# Mutating an antibody Fv against an alkyl sulfatase C-terminal domain-containing protein

The target was an alkyl sulfatase C-terminal domain-containing protein from a Euryarchaeota archaeon, possibly just one domain of it.

Target (residues written without a prefix): MEIGEELRRTIEKFVGEVNNNERVQKLIRKWSSVVNIWGRDIDEGYILEVQNGKVISVRKAASKDDATVKVIGDTATLIRMFNGKEKIAHLYLDGVIETYGSERDQIVLDAIARLLWS

Starting Fv (heavy chain H: and light chain L:, each numbered sequentially): VH: QVQLQESGPGLVKPSETLSLTCTVSGYFNFDWQVLGWIRQPPGKGLEWIGSIKGMEDTYYNPSLKTRVTISVDTSKNQFSLKLSSVTAADTAVYYCARLRPGRRRGGKPRETGIGIWGQGTMVTVSS VL: QSALTQPPSASGSPGQSVTISCTGTSSDVGGYDFISWYQQHPGKAPKLMIYEASKRPSGVPDRFSGSKSGNTASLTVSGLQAEDEADYYCSSNDDRGVTVFGGGTKLTVL

Modelled complex:
């Protein structure tokens, strides 16, 4: 399996978990955003369109800049992160991943991770 | 917007412990921050004291390492500096700060600057 | 701990350009883009002017620019104005992750 396809499948699984977790949905029900998850080592990424807490679509990103809210990292790292195998804040603080967006977007991402994987 | 404010006694006796607190206001997730302390003796340059990353990892100036403790109290939205066994050489303006997180991984993560500074508080070490 | 070397003073007339140097080693200046620059007016906290060697935070005028070559970083202030009179400090991290500052440069606007 190509690593870009593994990333896509990982993201689709994560989206299902977000959309089907009652506690996550209650927390983020007023949050709408367009988020690019970008594998910088393969120049490939996926856009999550979030509307009122629901991820309503996942599409291949046209570029790194296809959305202003971004999570950028090496694809293997992103796969581990979106499978709950990494502490997102640790990756961010060590510069292993880069996040772009408001501090509110960062808080939402952290809260989702806490509810899904702890 | 995040704001930082130092507080603590302005006068400390030699051999005692200097203790300062920085109160954080605004939206702030301590797990995602690099927080630090810098000092400046009167008429002199800036000296980094130390930092705490993600409430867990501390990094201290080697010249101060044996005397410095930095800690976080999330229940009070505060982080603190303790500097033990002070002398007149520790007289300075003390700044609390938020550092920018690391961006490039060429071996070790490195902070890329100090984006938010407190106003500073003068601490005098005198009998 | 390695020190970053800055000239103690620099000066220029209004409208001119002034460059302040910051010299270190390959482990704090030469090998990485971790250099930052701070402006400090008397009695005030420092303000971040340049980060990652050449990037400006929001609100810093484009007449402030940063660069580096080898083990030397430079801050250039073009179109010099009276309010640019201040102390300027460079900073970087060494290979242990320890933050170091230069000794500071007093910029005088003539």
């Amino acid at each position: 399996m190509e690593i870009g396809e593994e990333l896509r499948r990982t993201i689709e699984k994560f989206v299902g978990e977000v959309n089907n977790n009652e506690r996550v949905q209650k927390l983020i029900r007023k949050w709408s955003s367009v988020v690019n998850i970008w594998g910088r080592d393969i120049d490939e990424g996926y856009i999550l369109e979030v509307q009122n807490g629901k991820v309503i679509s996942v599409r291949k990103a046209a570029s790194k800049d296809d959305a202003t809210v971004k999570v950028i990292g090496d694809t293997a790292t992103l796969i581990r992160m979106f499978n709950g195998k990494e502490k997102i804040a640790h990756l961010y603080l060590d510069g292993v991943i880069e996040t772009y967006g408001s501090e509110r977007d960062q808080i939402v991402l952290d809260a989702i991770a806490r509810l899904l994987w702890s | 917007q995040v704001q930082l404010q130092e507080s603590g006694p302005g006068l400390v006796k030699p051999s005692e412990t200097l203790s300062l607190t920085c109160t954080v206001s605004g939206y702030f997730n301590f797990d995602w921050q690099v927080l630090g302390w810098i000092r400046q003796p009167p008429g002199k340059g800036l000296e980094w004291i130390g930092s705490i990353k993600g409430m867990e990892d501390t990094y201290y100036n080697p010249s101060l390492k044996t005397r410095v403790t930095i800690s976080v109290d999330t229940s009070k939205n505060q982080f603190s500096l303790k500097l033990s066994s002070v002398t007149a050489a520790d007289t300075a303006v003390y700044y609390c700060a938020r550092l920018r997180p690391g961006r490039r991984r060429g071996g070790k993560p490195r902070e890329t600057g100090i984006g938010i500074w407190g106003q500073g508080t003068m601490v005098t070490v005198s009998s | 701990q390695s020190a970053l070397t800055q000239p103690p003073s620099a000066s220029g007339s209004p409208g001119q350009s002034v460059t302040i140097s910051c010299t270190g080693t390959s482990s704090d200046v030469g090998g990485y883009d971790f250099i930052s620059w701070y402006q400090q007016h008397p009695g005030k906290a420092p303000k971040l002017m340049i980060y990652e060697a050449s990037k400006r935070p929001s609100g810093v005028p484009d007449r402030f620019s940063g660069s580096k070559s080898g083990n030397t970083a430079s801050l250039t202030v073009s179109g010099l104005q009276a309010e640019d009179e201040a102390d300027y400090y460079c900073s970087s991290n060494d290979d242990r992750g320890v933050t170091v500052f230069g000794g500071g440069t007093k910029l005088t606007v003539l």

All structures and outcomes described here are model predictions rather than experimental measurements.

## H:W32F + H:M55F

The calculation disfavored H:W32F + H:M55F relative to the starting design, which remained the reference. In CDR-H1, H:W32 had rested against the target's I88, A89, Y92, Q106 and D110, hydrogen bonding to D110. Phenylalanine, lacking the indole NH, kept most of the packing but lost that bond and the Q106 contact. Position H:55 in CDR-H2 engaged the target in neither form. The missing bond was a plausible cause, though the mutations were not separated.

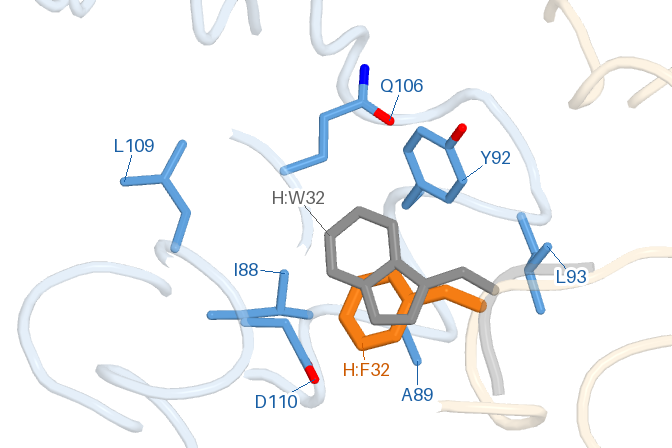
H:W32F among target residues including A89, Y92 and D110, with the old side chain gray, the new one orange and the target's residues blue. Dashes in these pictures mark polar contacts in a single prediction; the text counts only contacts that most of the models share.

## H:R98E

With H:R98E, the modelled interface deteriorated. This CDR-H3 arginine had formed a salt bridge with E103 on a target helix, which a negatively charged glutamate could not reproduce. New packing between H:R104 and V96 apparently did not compensate.

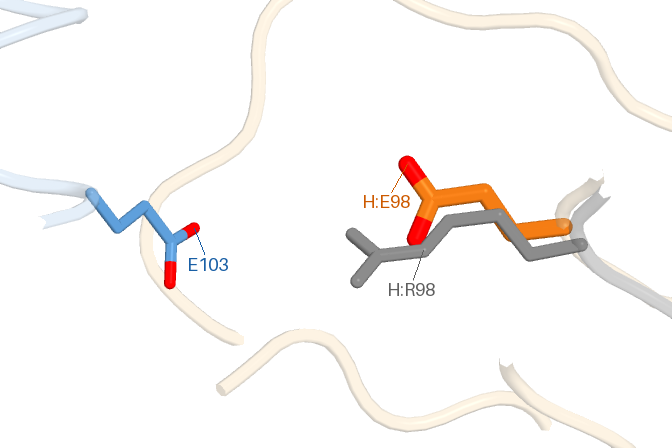
H:R98E beside the target's E103.

## H:Y27K + H:N29D

The CDR-H1 pair H:Y27K + H:N29D produced a predicted loss. Lysine gave up the tyrosine's packing against hydrophobic I107. H:N29 had hydrogen bonded to D110, whereas aspartate put a like charge beside it while gaining a salt bridge to R114. Either mutation could have been responsible.

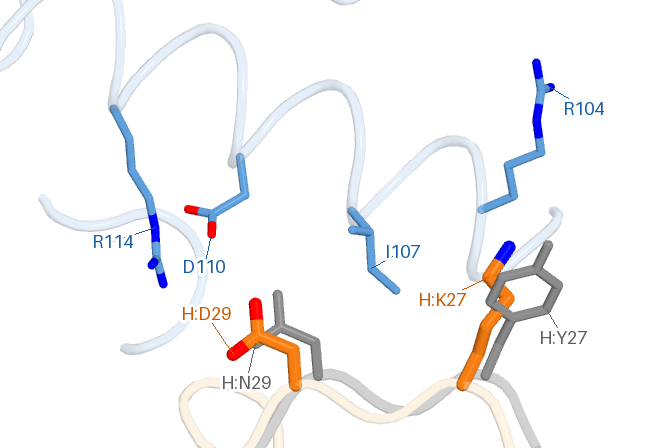
H:Y27K and H:N29D with the target's R104, I107, D110 and R114.

## H:W32K + H:R105Y

By the model, H:W32K + H:R105Y was far less likely to bind. It could not be placed reliably on the target, so its contacts were unknown. The mutant had exchanged the well-packed tryptophan for a flexible, charged chain, along with replacing a CDR-H3 arginine that had no lasting contact.

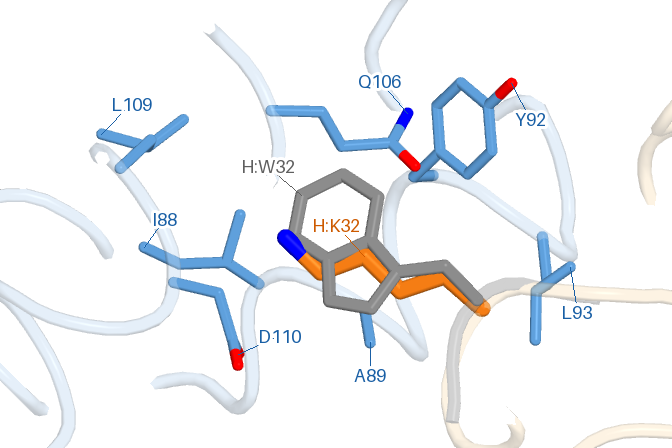
H:W32K laid onto the earlier design's pose, near the target's A89, Y92 and D110.

## H:R105Y

Alone, H:R105Y left the prediction essentially unchanged and was not kept. Neither arginine nor tyrosine engaged the target consistently. This pointed to H:W32K as the main problem in the preceding mutant, perhaps because a positive charge suited the partly hydrophobic patch poorly.

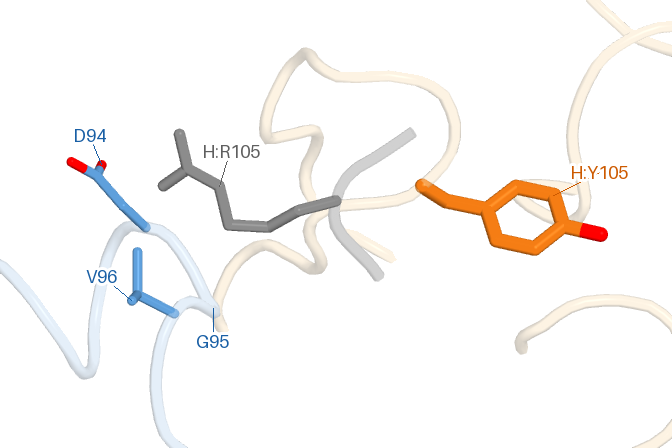
H:R105Y with the target's D94, G95 and V96.

## H:P109H + H:E111V

The modelled interface improved with H:P109H + H:E111V, and this CDR-H3 mutant became the reference. The direct contacts did not explain why: the proline's packing on D94 disappeared, and neither new residue held a contact.

Elsewhere in the loop, H:R100 gained a hydrogen bond to the backbone of T99, in a target strand. H:R103 lost its salt bridge to E98, settling against G95 and near the like-charged R40. The mutations may have helped indirectly by rearranging the loop, but neither could be credited individually.

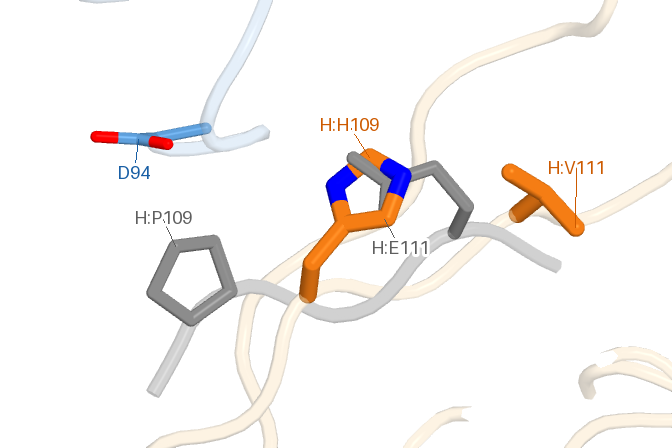
H:P109H and H:E111V with the target's D94.

## H:W32F + H:K53T

A large predicted loss followed H:W32F + H:K53T, and no trustworthy pose emerged. In the reference, H:K53 of CDR-H2 had lain against L93 and formed a salt bridge with D94. Threonine offered a short, polar side chain to that leucine, while phenylalanine again removed the hydrogen bond donor for D110. Their separate costs were unresolved.

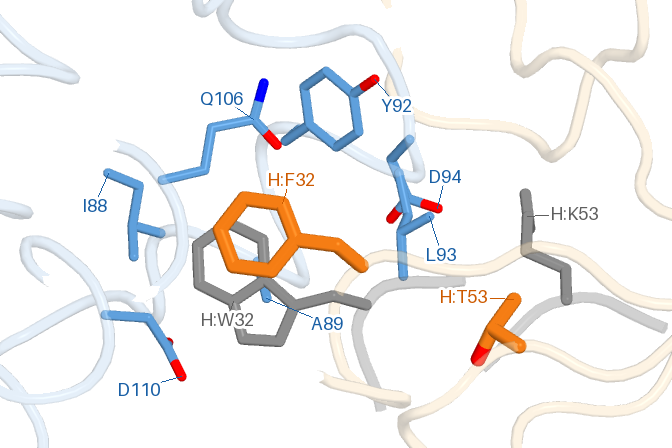
H:W32F and H:K53T near the target's Y92, L93, D94 and D110.

## H:R100M

H:R100M, in CDR-H3, was disfavored by the calculation. Methionine could not replace the arginine's hydrogen bond to the T99 backbone and made no stable contact. H:R103 also left G95, and L:E52 and L:K55 lost their hydrogen bonds to the target's Y100. The arginine may therefore have helped seat both chains against this strand.

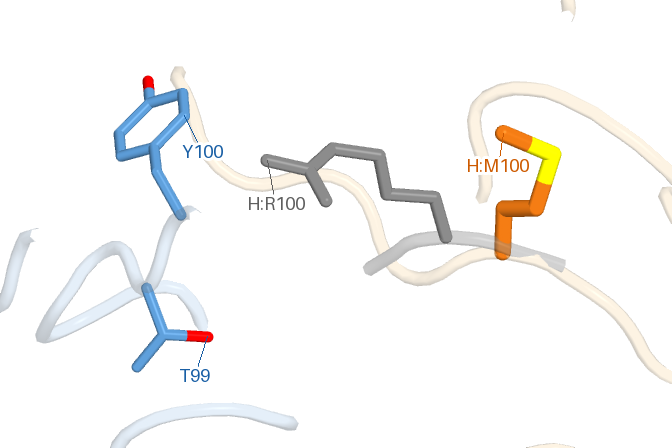
H:R100M with the target's T99 and Y100.

## H:D31W + H:R98N

The model rated H:D31W + H:R98N much less likely to bind and found no dependable placement for it. H:D31 in CDR-H1 had paired with R114, and H:R98 with E103. Neutral replacements could sustain neither salt bridge, a likely reason for the result, although tryptophan's bulk may also have mattered.

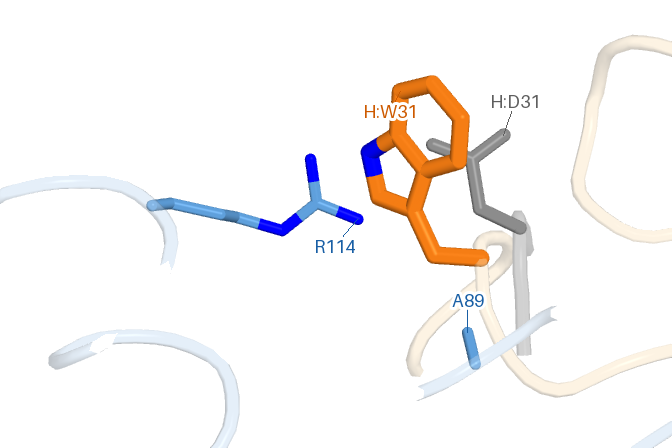
H:D31W with the target's A89 and R114.

## H:R98H

Under H:R98H, the modelled interface deteriorated sharply. Histidine, shorter and mostly uncharged, lost the salt bridge to E103. The binder shifted, H:R100 released the T99 backbone, and H:R103 moved off G95. Together with the glutamate mutant, this suggested that the position needed a long, positive side chain.

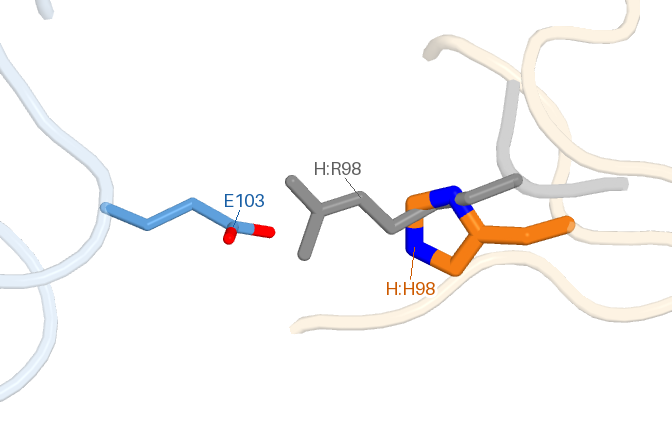
H:R98H beside the target's E103.

## H:W32Q

H:W32Q brought a predicted gain and was carried into the reference. Glutamine gave up the packing on I88 and Y92 but stayed against A89, preserved the hydrogen bond to D110 and added one to R114. An amide can both donate and accept hydrogen bonds, which suits neighboring acidic and basic residues. Neutral hydrogen bonding thus seemed to matter more here than aromatic bulk, consistent with the phenylalanine and lysine mutants.

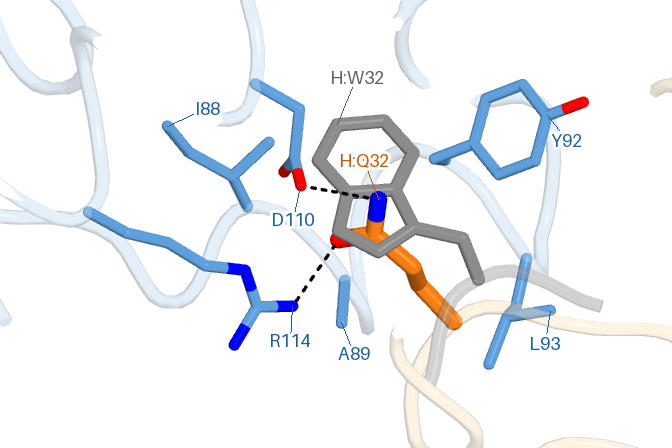
H:W32Q among the target's A89, Y92, D110 and R114.

## H:R100L + L:Y51W

The calculation strongly disfavored H:R100L + L:Y51W, whose pose was too uncertain to interpret. Both H:R100 and the framework residue L:Y51 had leaned on the target's Y100. Leucine, like methionine, could not supply the side-chain hydrogen bond to T99, and tryptophan may have crowded the site. Neither mutation was tested alone.

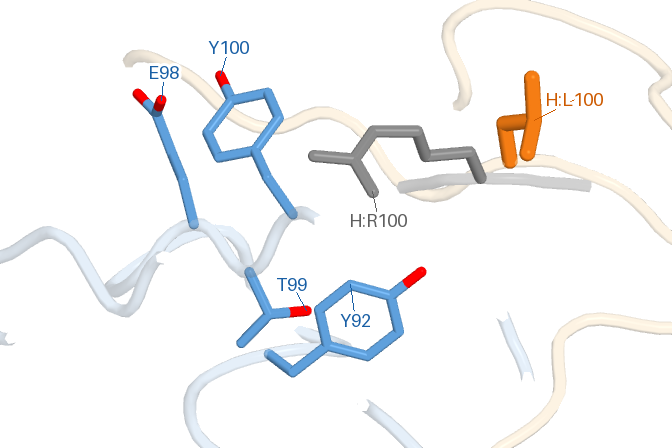
H:R100L with the target's Y92, E98, T99 and Y100.

## H:Y27V

For H:Y27V, the predicted loss was large. Valine did not maintain the tyrosine's contact with I107, and L:E52 lost its packing on Y100, although the framework residue H:V2 now touched E103. Since lysine had also lost I107, this position probably needed the reach and broad face of a ring.

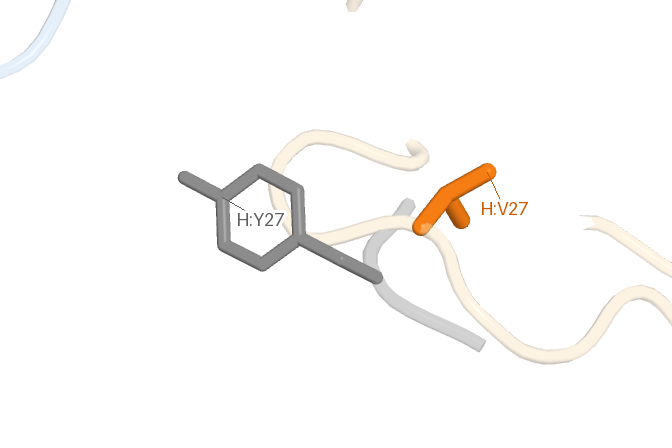
H:Y27V with the old binder laid onto the new pose and no target residue close enough to be drawn.

## H:K53V

By the model, H:K53V was more likely to bind, so it became the reference. Valine kept the packing on L93, while the salt bridge to D94 disappeared, as did the L:E52 contact with Y100. The salt bridge was evidently dispensable, and a compact nonpolar group may simply have suited the leucine better. Threonine is similarly shaped but polar, and had been tried only alongside H:W32F.

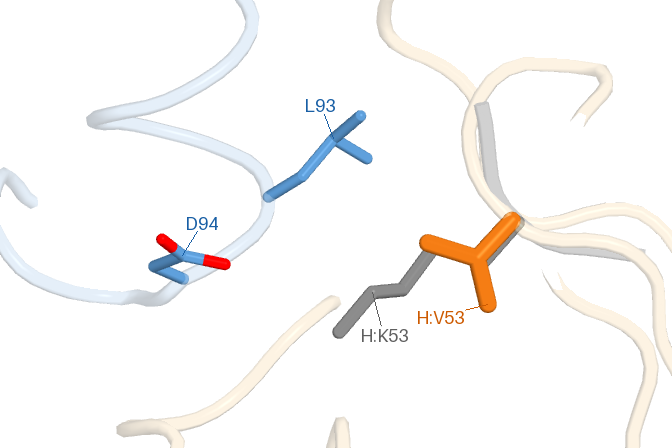
H:K53V with the target's L93 and D94.

## H:G102S

The modelled interface deteriorated greatly with H:G102S, and the reference stood. This CDR-H3 glycine had formed a backbone-to-backbone hydrogen bond with G95 in a target loop. Serine lost it, and the binder moved, breaking the contacts of H:Q32 with R114, H:V53 with L93 and H:R100 with T99.

New contacts of H:D31 with A89, H:Q32 with Y92 and H:E56 with the target's H90 did not make up the difference. The loop may have depended on glycine's small size or unusual backbone freedom.

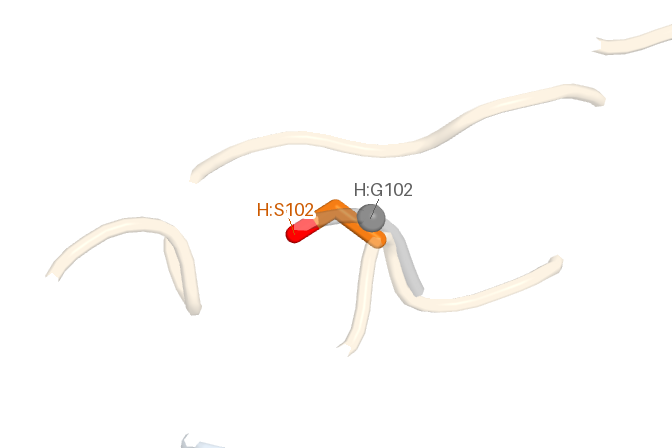
H:G102S with the old binder laid onto the new pose and no target residue near enough to be shown.

## The final design

The best design carried H:W32Q + H:K53V + H:P109H + H:E111V. The calculation favored it by a wide margin over the start and modelled its interface confidently.

Final sequence: VH: QVQLQESGPGLVKPSETLSLTCTVSGYFNFDQQVLGWIRQPPGKGLEWIGSIVGMEDTYYNPSLKTRVTISVDTSKNQFSLKLSSVTAADTAVYYCARLRPGRRRGGKHRVTGIGIWGQGTMVTVSS VL: QSALTQPPSASGSPGQSVTISCTGTSSDVGGYDFISWYQQHPGKAPKLMIYEASKRPSGVPDRFSGSKSGNTASLTVSGLQAEDEADYYCSSNDDRGVTVFGGGTKLTVL

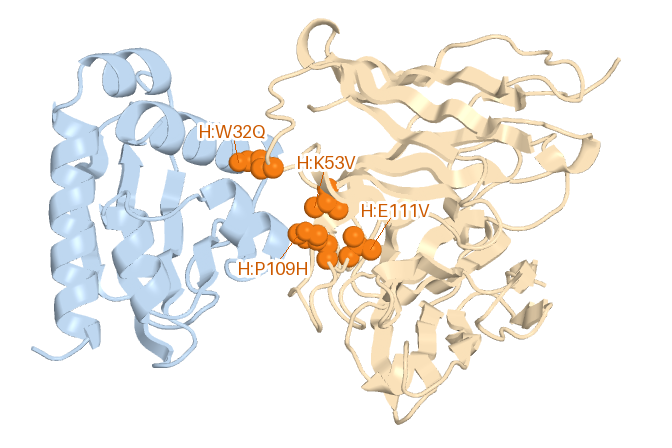
The whole final complex, with the target pale blue, the binder pale orange and side chains that differ from the start as orange spheres.

## What this target wants from a binder

Along the helical surface from E103 to R114, the predictions favored an arginine at H:98 for E103, an aromatic ring at H:27 for I107, and a neutral amide at H:32 linking D110 and R114. H:N29 and H:D31 also served that charged pair, though neither was mutated alone.

Around L93, they favored a small hydrophobic residue at H:53, with H:P101 lying against Y92 and L93. Nearby D94 did not need a lysine partner, and in the final model it was engaged by H:R104 and H:H109. The adjoining loop and strand were best met by glycine at H:102 for the G95 backbone and arginine at H:100 for the T99 backbone, with L:Y51 and L:K55 contacting Y100.

The predictions argued against removing the positive charge at H:98, making H:100 nonpolar, shrinking H:27 or adding a side chain at H:102. With less certainty, they also discouraged lysine or phenylalanine at H:32.